# Minibinder design against carbon monoxide dehydrogenase subunit G

The target is carbon monoxide dehydrogenase subunit G from Planctomycetota.

Target sequence: MQPFAGERIFALPPDQLWPKLRDAAFLATCIPDGTPRAGATRDRAVCTVRPGFSFMRGTLDVTIEVLGGDESTTLRFSQKSKGIGSSSEVETSLTLTPHEQGTKVVWQAEVKTLSGLLKMVPGGLIRGSANKVIEDVWMGVAKKLV

Starting binder sequence: SREEREEELARLQRKYAIFQIFRAIYRAARRKYRASGSEEDREKYEEVEEILEEMRPEGRELREQIRRLEEERQ

Folding the sequences together gives this model.
Amino acid sequence: MQPFAGERIFALPPDQLWPKLRDAAFLATCIPDGTPRAGATRDRAVCTVRPGFSFMRGTLDVTIEVLGGDESTTLRFSQKSKGIGSSSEVETSLTLTPHEQGTKVVWQAEVKTLSGLLKMVPGGLIRGSANKVIEDVWMGVAKKLV
Amino acid sequence: SREEREEELARLQRKYAIFQIFRAIYRAARRKYRASGSEEDREKYEEVEEILEEMRPEGRELREQIRRLEEERQ
């Protein structure tokens, strides 16, 4: 599936922002509609997400794993989701550069795998929905850095 | 407040995206059943159809709620 990308400016400089984004437990707290699970580490965290429709009883488990990166400059991580008859794996890479008194984050995401019901969905709809969630995660990050 | 309105709009848009995903699944399941005629494909199509029918009232309301919030921002 073709990668999708975006960028966002944060008020913290790279040496202060990078440790927050490197922390899987912190990122798990920024997932919209999610509840972080206990036992998170800097390298791995799980968040339980409910879709918000009242008749749906299932939940979605999202696992965030930090894959690596160069301090203050780059990060790579994966998000594996499972539940509600489907699973997915997205890999995201970030590049952080100074921007005024803060940081410009350029991110790129690629859907590595899809299974179950999600395989029936057009790729454009998958990418558009994923992009919206990613933008909302960045909004959550920005609010928690204040 | 403006901030609360923005958060609500984001939440509604995420929920609406789920509804659109199920609509896409429904269309694909229907097409597959129409091509195969198999019992397995019929059962899948009917299961997804039932889920989507339960979603429709909320999905219709979501579209209107999103429209109203977007108009208030202007």

All structures and outcomes here were computed, and none was measured in an experiment.

## 1. Glu54→Ala

As a result of Glu54→Ala in the binder's second helix, predicted affinity was neither appreciably gained nor lost. Glutamate had rested against the target's Phe55, and the much shorter alanine still did. The carboxylate therefore seemed to add little beside this aromatic ring. The starting design remained the incumbent, the best so far.

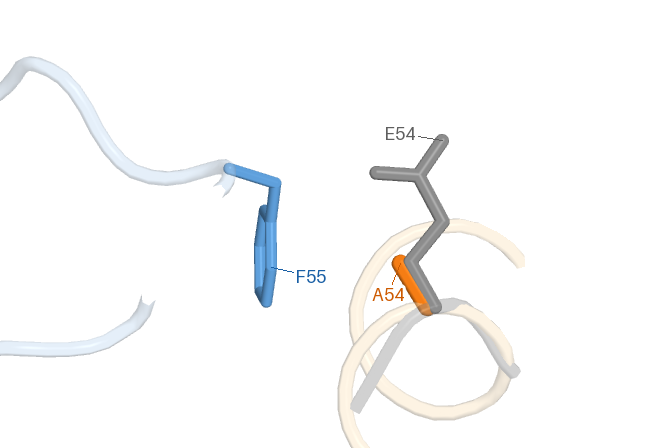
Binder Glu54→Ala beside target Phe55, with the old side chain in gray, the new one in orange and the target's residues in blue. Throughout, dashed lines are the polar contacts of just the one model drawn; only those that persist from model to model count as bonds in the text.

## 2. Gln20→Leu + Glu54→Lys

The Gln20→Leu + Glu54→Lys variant was predicted to engage the target more strongly than the incumbent did. In the binder's first helix, Gln20 had only grazed the target's Leu125, whereas leucine packed against it. Lys54 kept the existing contact with target Phe55. The new hydrophobic pairing was a plausible source of the gain, though neither mutation was tested alone. Both were carried forward.

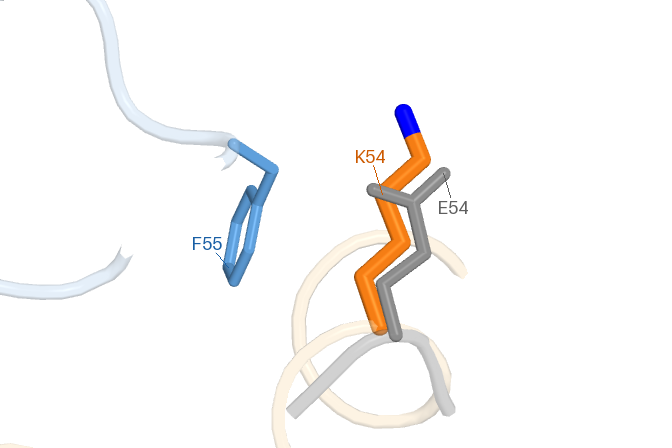
Binder Glu54→Lys beside target Phe55.

## 3. Glu58→Arg

For the Glu58→Arg variant, predicted affinity declined. Arginine lay against the target's Phe53 as glutamate had, but contacts elsewhere suffered. Binder Lys15 lost its hydrogen bond to the target's Gly52 backbone and its packing on Phe53, and binder Ile51 left target Phe55. A longer, positive side chain may have crowded or repelled Lys15 at this loop. Glu58 was retained.

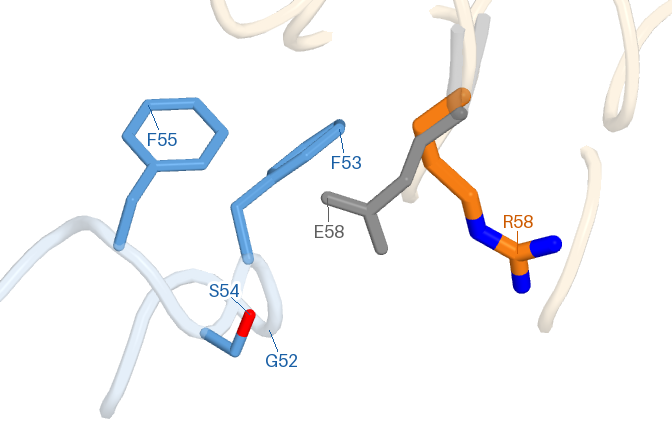
Binder Glu58→Arg with target Gly52, Phe53, Ser54 and Phe55.

## 4. Ile51→Leu

With Ile51→Leu, modelled affinity stayed about level. Both side chains, on the binder's second helix, packed against the target's Phe55. They share size and hydrophobicity, so the ring appeared indifferent to where the side chain branched. The incumbent kept Ile51.

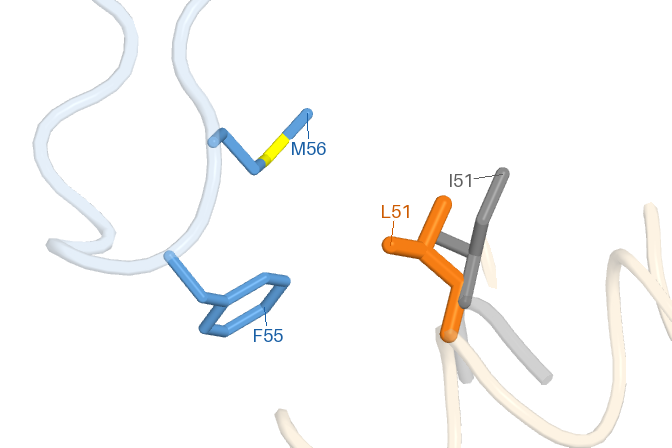
Binder Ile51→Leu near target Phe55 and Met56.

## 5. Glu3→Lys + Phe22→Met

The Glu3→Lys + Phe22→Met variant was expected to bind less strongly than the incumbent. Near the binder's N-terminus, Glu3 had formed a salt bridge with the target's Lys143, which the like-charged lysine scarcely reached. Further along the first helix, Phe22 had packed on target Met56, while the flexible methionine found no stable partner. Either loss could have mattered, and both mutations were dropped.

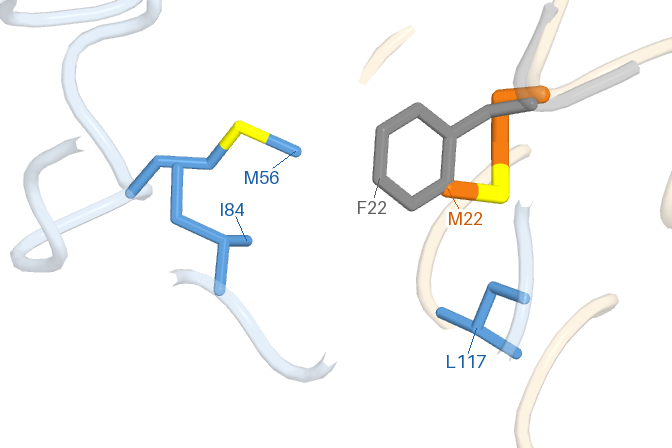
Binder Phe22→Met near target Met56, Ile84 and Leu117.

## 6. Lys15→Met + Lys54→Ile

Computed affinity fell for the Lys15→Met + Lys54→Ile variant. Methionine preserved Lys15's packing on the target's Gly52 and Phe53 but, lacking an amino group, could not donate the hydrogen bond to the Gly52 backbone. Ile54 still touched target Phe55, and binder Ala17 gained contact with target Ser129. The missing hydrogen bond was the likelier cause, although the pairing left this unproven. Neither mutation was kept.

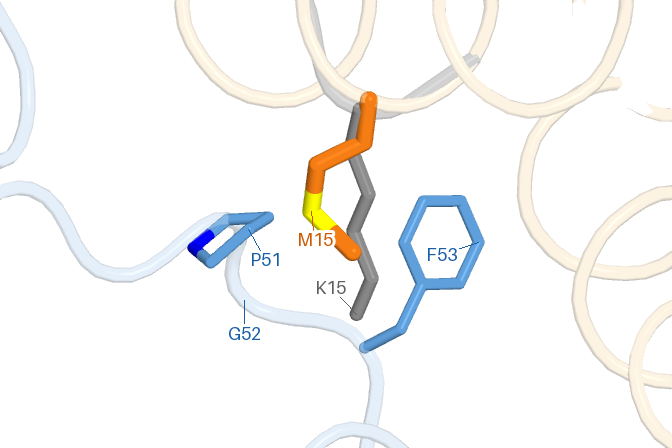
Binder Lys15→Met with target Pro51, Gly52 and Phe53.

## 7. Ala17→Leu

Ala17→Leu brought a large gain in predicted affinity. Alanine, in the binder's first helix, had hardly reached the target's Ser129. Leucine packed against both Ser129 and Lys132 on a target helix, while binder Arg14 gave up its packing on target Asp136.

Serine and lysine are polar, but their carbon atoms offer surface that a nonpolar side chain can cover. Leucine probably filled space that alanine had left empty. This variant became the incumbent.

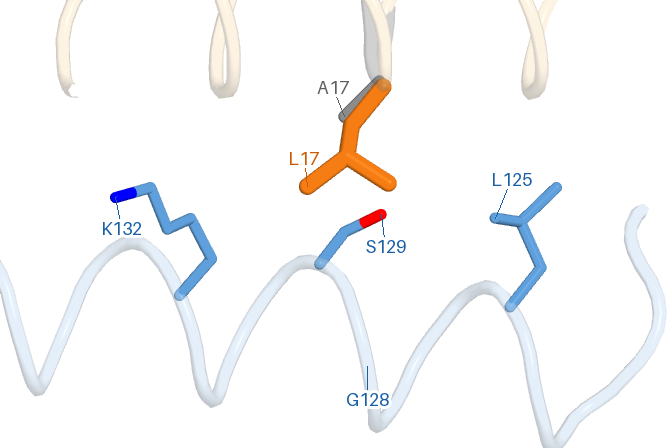
Binder Ala17→Leu with target Leu125, Gly128, Ser129 and Lys132.

## 8. Arg5→Leu + Gly59→Ala

In the model, the Arg5→Leu + Gly59→Ala variant engaged the target more strongly than the incumbent did. Neither position made lasting contact with the target before or after, and binder Ile21 lost its packing on target Val121, so the contacts did not explain the gain. Alanine favors helix more than glycine does and may have steadied the binder's second helix, but the mutations were not separated. Both were carried forward.

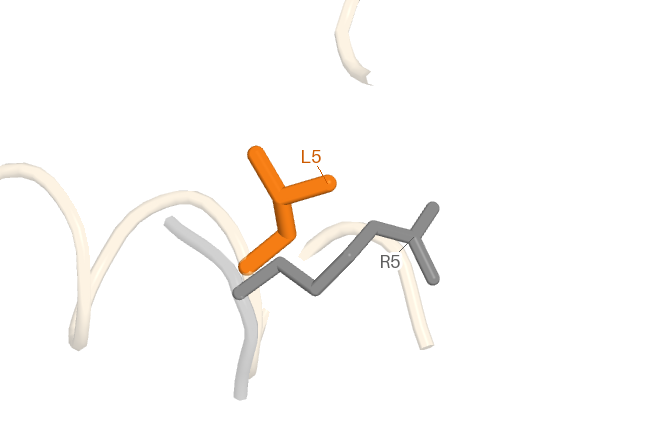
Binder Arg5→Leu, with no target residue close enough to be drawn.

## 9. Arg14→Lys + Lys15→Tyr

For the Arg14→Lys + Lys15→Tyr variant, predicted affinity declined sharply. Arg14 had formed salt bridges with the target's Asp33 and Asp136 while packing on Pro32 and Lys132. Lysine kept only the bridge to Asp136. Tyr15 hydrogen-bonded to target Asp33 and packed on Asp33, Pro51 and Gly52, but lost Phe53 and the bond to the Gly52 backbone.

Elsewhere, binder Gln13 and Leu20 lost their packing on target Lys132 and Leu125, while binder Ile21 regained target Val121 and binder Glu58 hydrogen-bonded to target Ser54. Arginine's broad guanidinium group may span the aspartates in a way lysine cannot, though the tyrosine could share the blame. The incumbent stood.

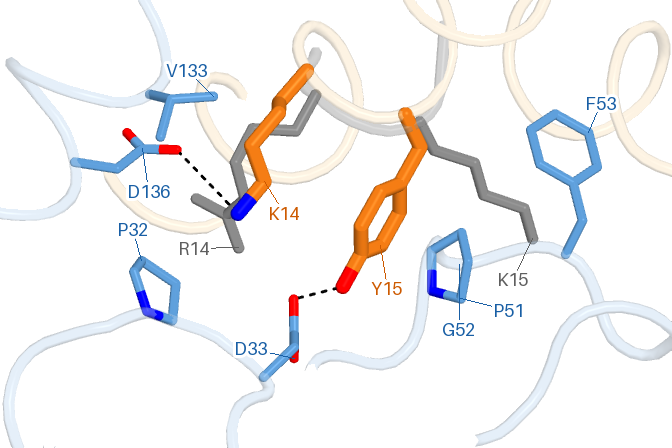
Binder Arg14→Lys + Lys15→Tyr with target Pro32, Asp33, Pro51, Gly52, Phe53, Val133 and Asp136.

## 10. Glu3→Gln

After Glu3→Gln, computed affinity was essentially unchanged. In the current incumbent, Glu3 only brushed the target's Lys143, and glutamine did the same. With the earlier salt bridge already gone, removing the charge apparently cost little. Glu3 stayed.

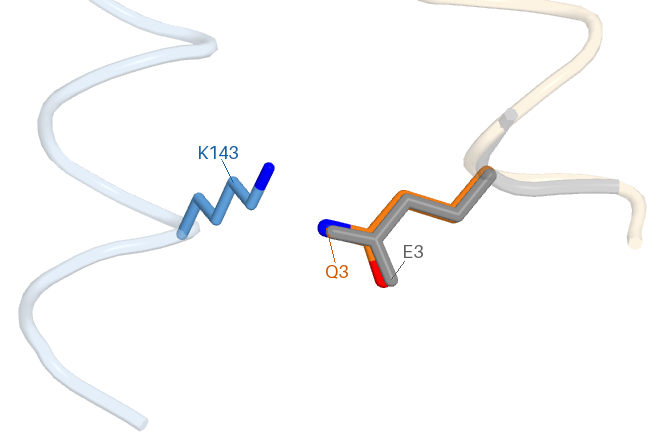
Binder Glu3→Gln near target Lys143.

## 11. Arg14→Leu + Ile18→Ala

The Arg14→Leu + Ile18→Ala variant was predicted to hold the target less tightly than the incumbent did. Leu14 packed on the target's Pro32 and Val133 but could not replace the salt bridges to Asp33 and Asp136. A helical turn away, Ile18 had packed on target Pro51 and Phe53, whereas alanine merely skimmed Phe53. The backbone of binder Ala10 gained a hydrogen bond to target Lys132. Lost charge pairing and lost hydrophobic bulk could each have contributed, and neither mutation was adopted.

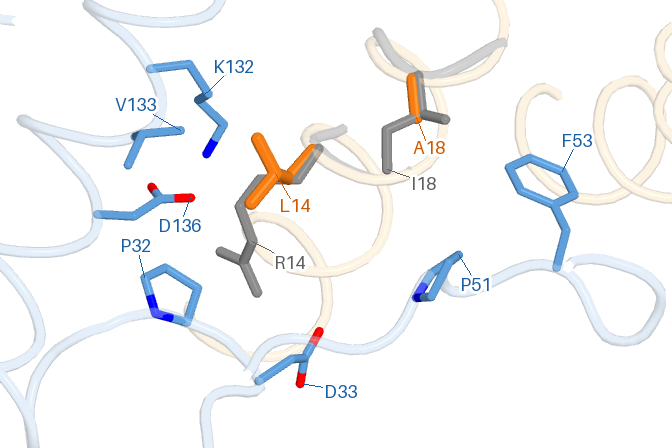
Binder Arg14→Leu + Ile18→Ala with target Pro32, Asp33, Pro51, Phe53, Lys132, Val133 and Asp136.

## 12. Lys15→Trp

For the Lys15→Trp variant, modelled affinity dropped. Tryptophan hydrogen-bonded to the target's Asp33 and spread over Asp33, Arg50, Pro51, Gly52 and Phe53. Binder Arg14, Ile21 and Glu58 also picked up contacts with target Asp136, Val121 and Ser54, respectively.

Like methionine and tyrosine before it, however, tryptophan lacked lysine's charge and its hydrogen bond to the target's Gly52 backbone. This single mutation suggested that broader coverage could not make up for them. Lys15 was retained.

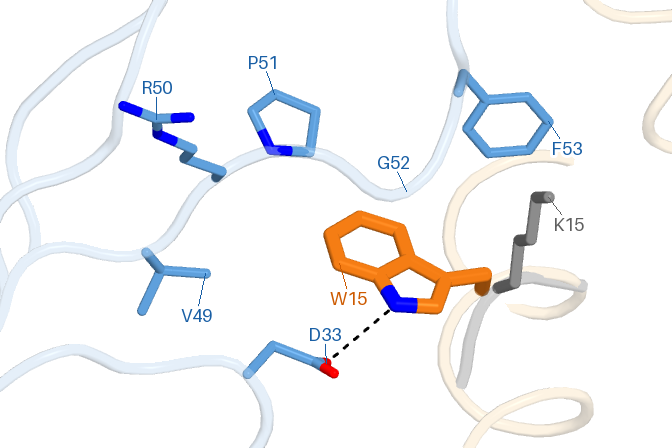
Binder Lys15→Trp with target Asp33, Val49, Arg50, Pro51, Gly52 and Phe53.

## 13. Glu3→Arg + Leu20→Gly

With Glu3→Arg + Leu20→Gly, some predicted affinity was lost. Arg3 no longer kept even a marginal contact with the target's Lys143. Gly20 all but lost the packing that leucine had made on target Leu125, though binder Arg14 regained packing on target Asp136. Glycine removes a hydrophobic side chain and tends to loosen a helix, which made it the stronger suspect, but the charge reversal at position 3 could not be excluded. Both were discarded.

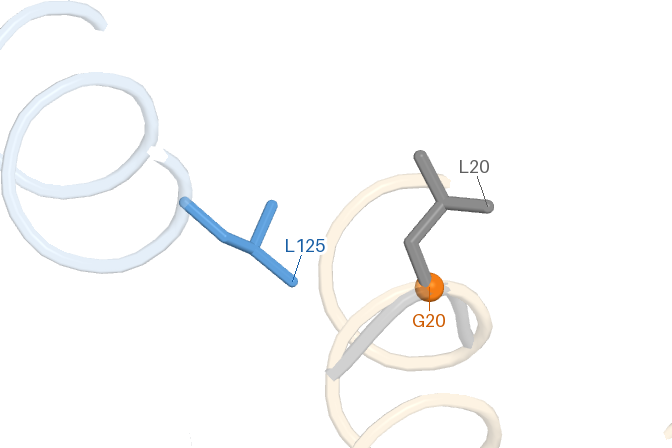
Binder Leu20→Gly beside target Leu125.

## 14. Arg14→Lys + Ala28→Leu

The Arg14→Lys + Ala28→Leu variant was expected to engage the target far less strongly than the incumbent did. It could not be placed reliably on the target, so its contacts were unknown. In the incumbent, Arg14 had bridged the target's Asp33 and Asp136, and Ala28 had sat against target Met120. Both variants containing Lys14 fared very poorly, but each carried another mutation, and here leucine might also have crowded Met120. Neither change was kept.

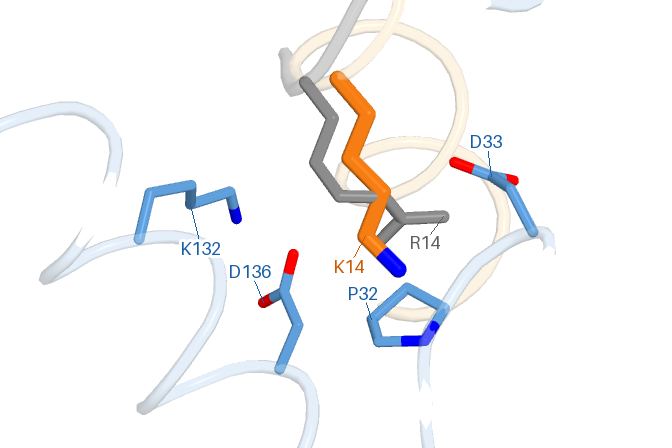
Binder Arg14→Lys, with the variant laid onto the earlier design's pose, near target Pro32, Asp33, Lys132 and Asp136.

## 15. Phe22→Leu

For the Phe22→Leu variant, computed affinity weakened. Leucine failed to maintain phenylalanine's contact with the target's Met56. Binder Ile51 also lost target Phe55, while binder Ile21 regained target Val121. Methionine had missed Met56 as well in step 5, which suggested that hydrophobicity alone was insufficient and that the aromatic ring supplied the necessary reach and shape. Phe22 stayed.

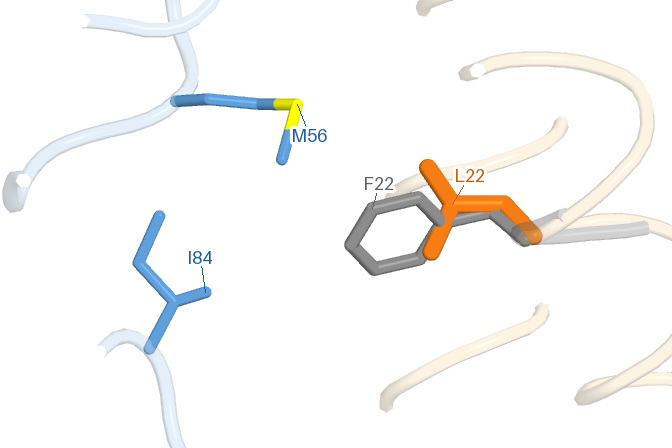
Binder Phe22→Leu near target Met56 and Ile84.

## 16. Ala24→Val

Ala24→Val caused a large loss of predicted affinity. Alanine, in the binder's first helix, had lightly touched the target's Met120, Val121, Pro122 and Leu125. Valine packed on Pro122 and Leu125, but binder Leu20 lost its own contact with Leu125, and binder Glu58 formed hydrogen bonds to target Ser54. These shifts suggested that the branched side chain had nudged the binder out of place. Ala24 was retained, its light contacts probably reflecting a close fit with little spare room.

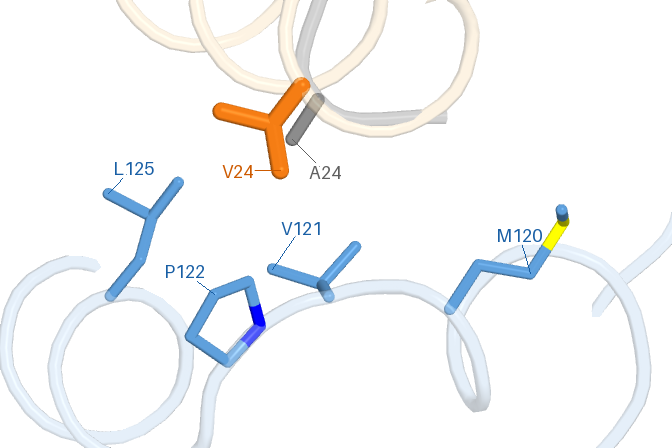
Binder Ala24→Val with target Met120, Val121, Pro122 and Leu125.

## 17. Leu17→Arg + Lys54→Arg

The Leu17→Arg + Lys54→Arg variant was modelled as binding much less strongly than the incumbent. Arg17 still packed on the target's Ser129 and Lys132 and added a hydrogen bond to Ser129, while Arg54 stayed on target Phe55. However, binder Gln13 and Arg14 lost their packing on target Lys132, and binder Leu20 left target Leu125. Binder Glu58 again bonded to target Ser54, as in several other weakened variants.

A long, positive side chain beside target Lys132 seemed more disruptive than the conservative change at position 54, though neither was isolated. The incumbent was unchanged.

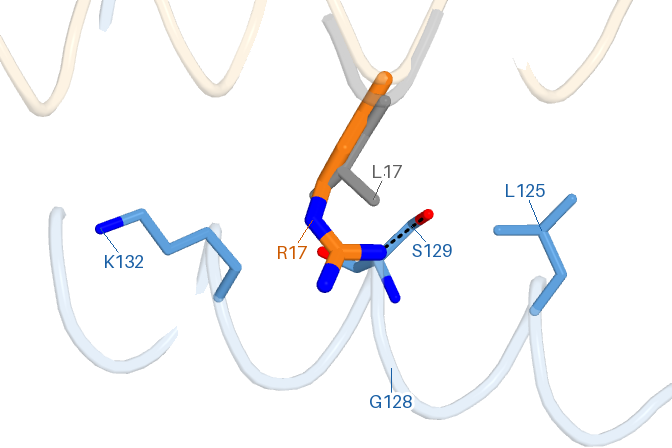
Binder Leu17→Arg with target Leu125, Gly128, Ser129 and Lys132.

## 18. Leu17→Val + Ala28→Gln

For the Leu17→Val + Ala28→Gln variant, predicted affinity declined. The shorter valine kept contact with the target's Ser129 but no longer reached Lys132. Gln28 packed on target Met120, as alanine had. The lost reach fitted the advantage of leucine over alanine in step 7, although the larger, polar residue at position 28 may also have contributed. Neither mutation was carried forward.

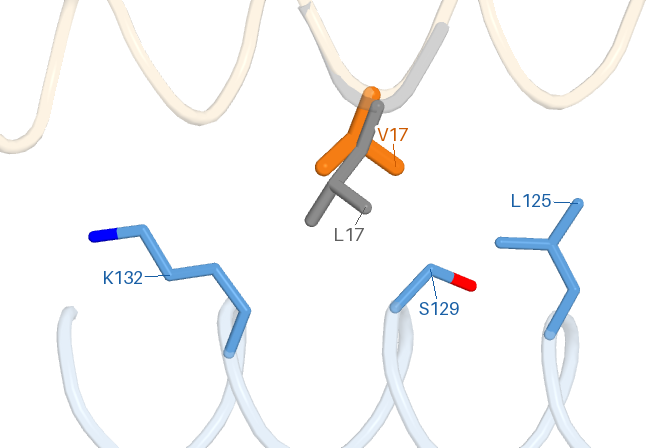
Binder Leu17→Val with target Leu125, Ser129 and Lys132.

## The final design

The best design was the incumbent from step 8, carrying Arg5→Leu + Ala17→Leu + Gln20→Leu + Glu54→Lys + Gly59→Ala. It was predicted to bind far more strongly than the starting design, with a confidently modelled interface.

Final binder sequence: SREELEEELARLQRKYLIFLIFRAIYRAARRKYRASGSEEDREKYEEVEEILEKMRPEARELREQIRRLEEERQ

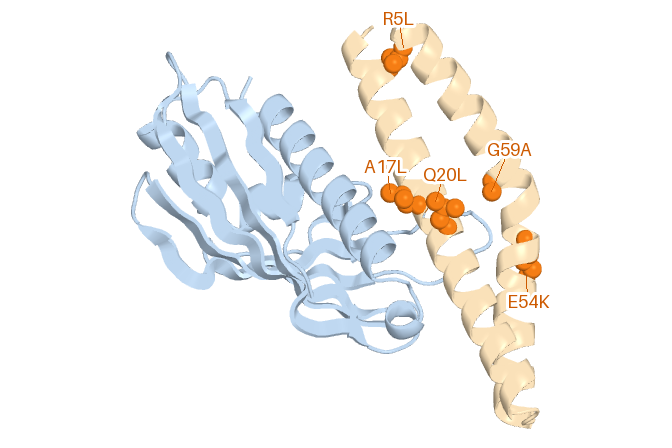
The whole final complex, with the target in pale blue, the binder in pale orange and the side chains that differ from the start as orange spheres.

## What the predictions favor for this target

The binder's first helix carried most of the interface. At its polar end, the predictions favored Arg14 between the target's Asp33 and Asp136, although arginine was only ever replaced alongside another mutation. They also favored Lys15 bonded to the target's Gly52 backbone. Binder Glu7 and Gln13 paired with target Lys143 and Lys132 but were never varied.

Further along, the models preferred nonpolar side chains of the right size. Leu17, against target Ser129 and Lys132, gave the clearest gain. Binder Ile18 covered target Pro51 and Phe53, Leu20 and Ile21 met target Leu125, and Ile25 met target Leu117 and Val121. Position 22 favored phenylalanine against target Met56. Position 24 favored alanine, as did position 28 on weaker evidence.

The second helix covered the target's Phe53, Phe55 and Met56 through binder Ile51, Lys54, Met55 and Glu58. Leucine at position 51 and alanine at position 54 were tolerated. Away from the interface, Leu5 and Ala59 helped as a pair, for reasons that remained uncertain.

The predictions argued against arginine at binder position 58, branched bulk at 24, aliphatic replacements at 22 and aromatic replacements at 15. Less directly, they disfavored lysine at 14, arginine at 17 and smaller side chains at 17, 18 or 20. Added contacts were no guarantee of better predicted binding, especially when they came at the expense of existing ones.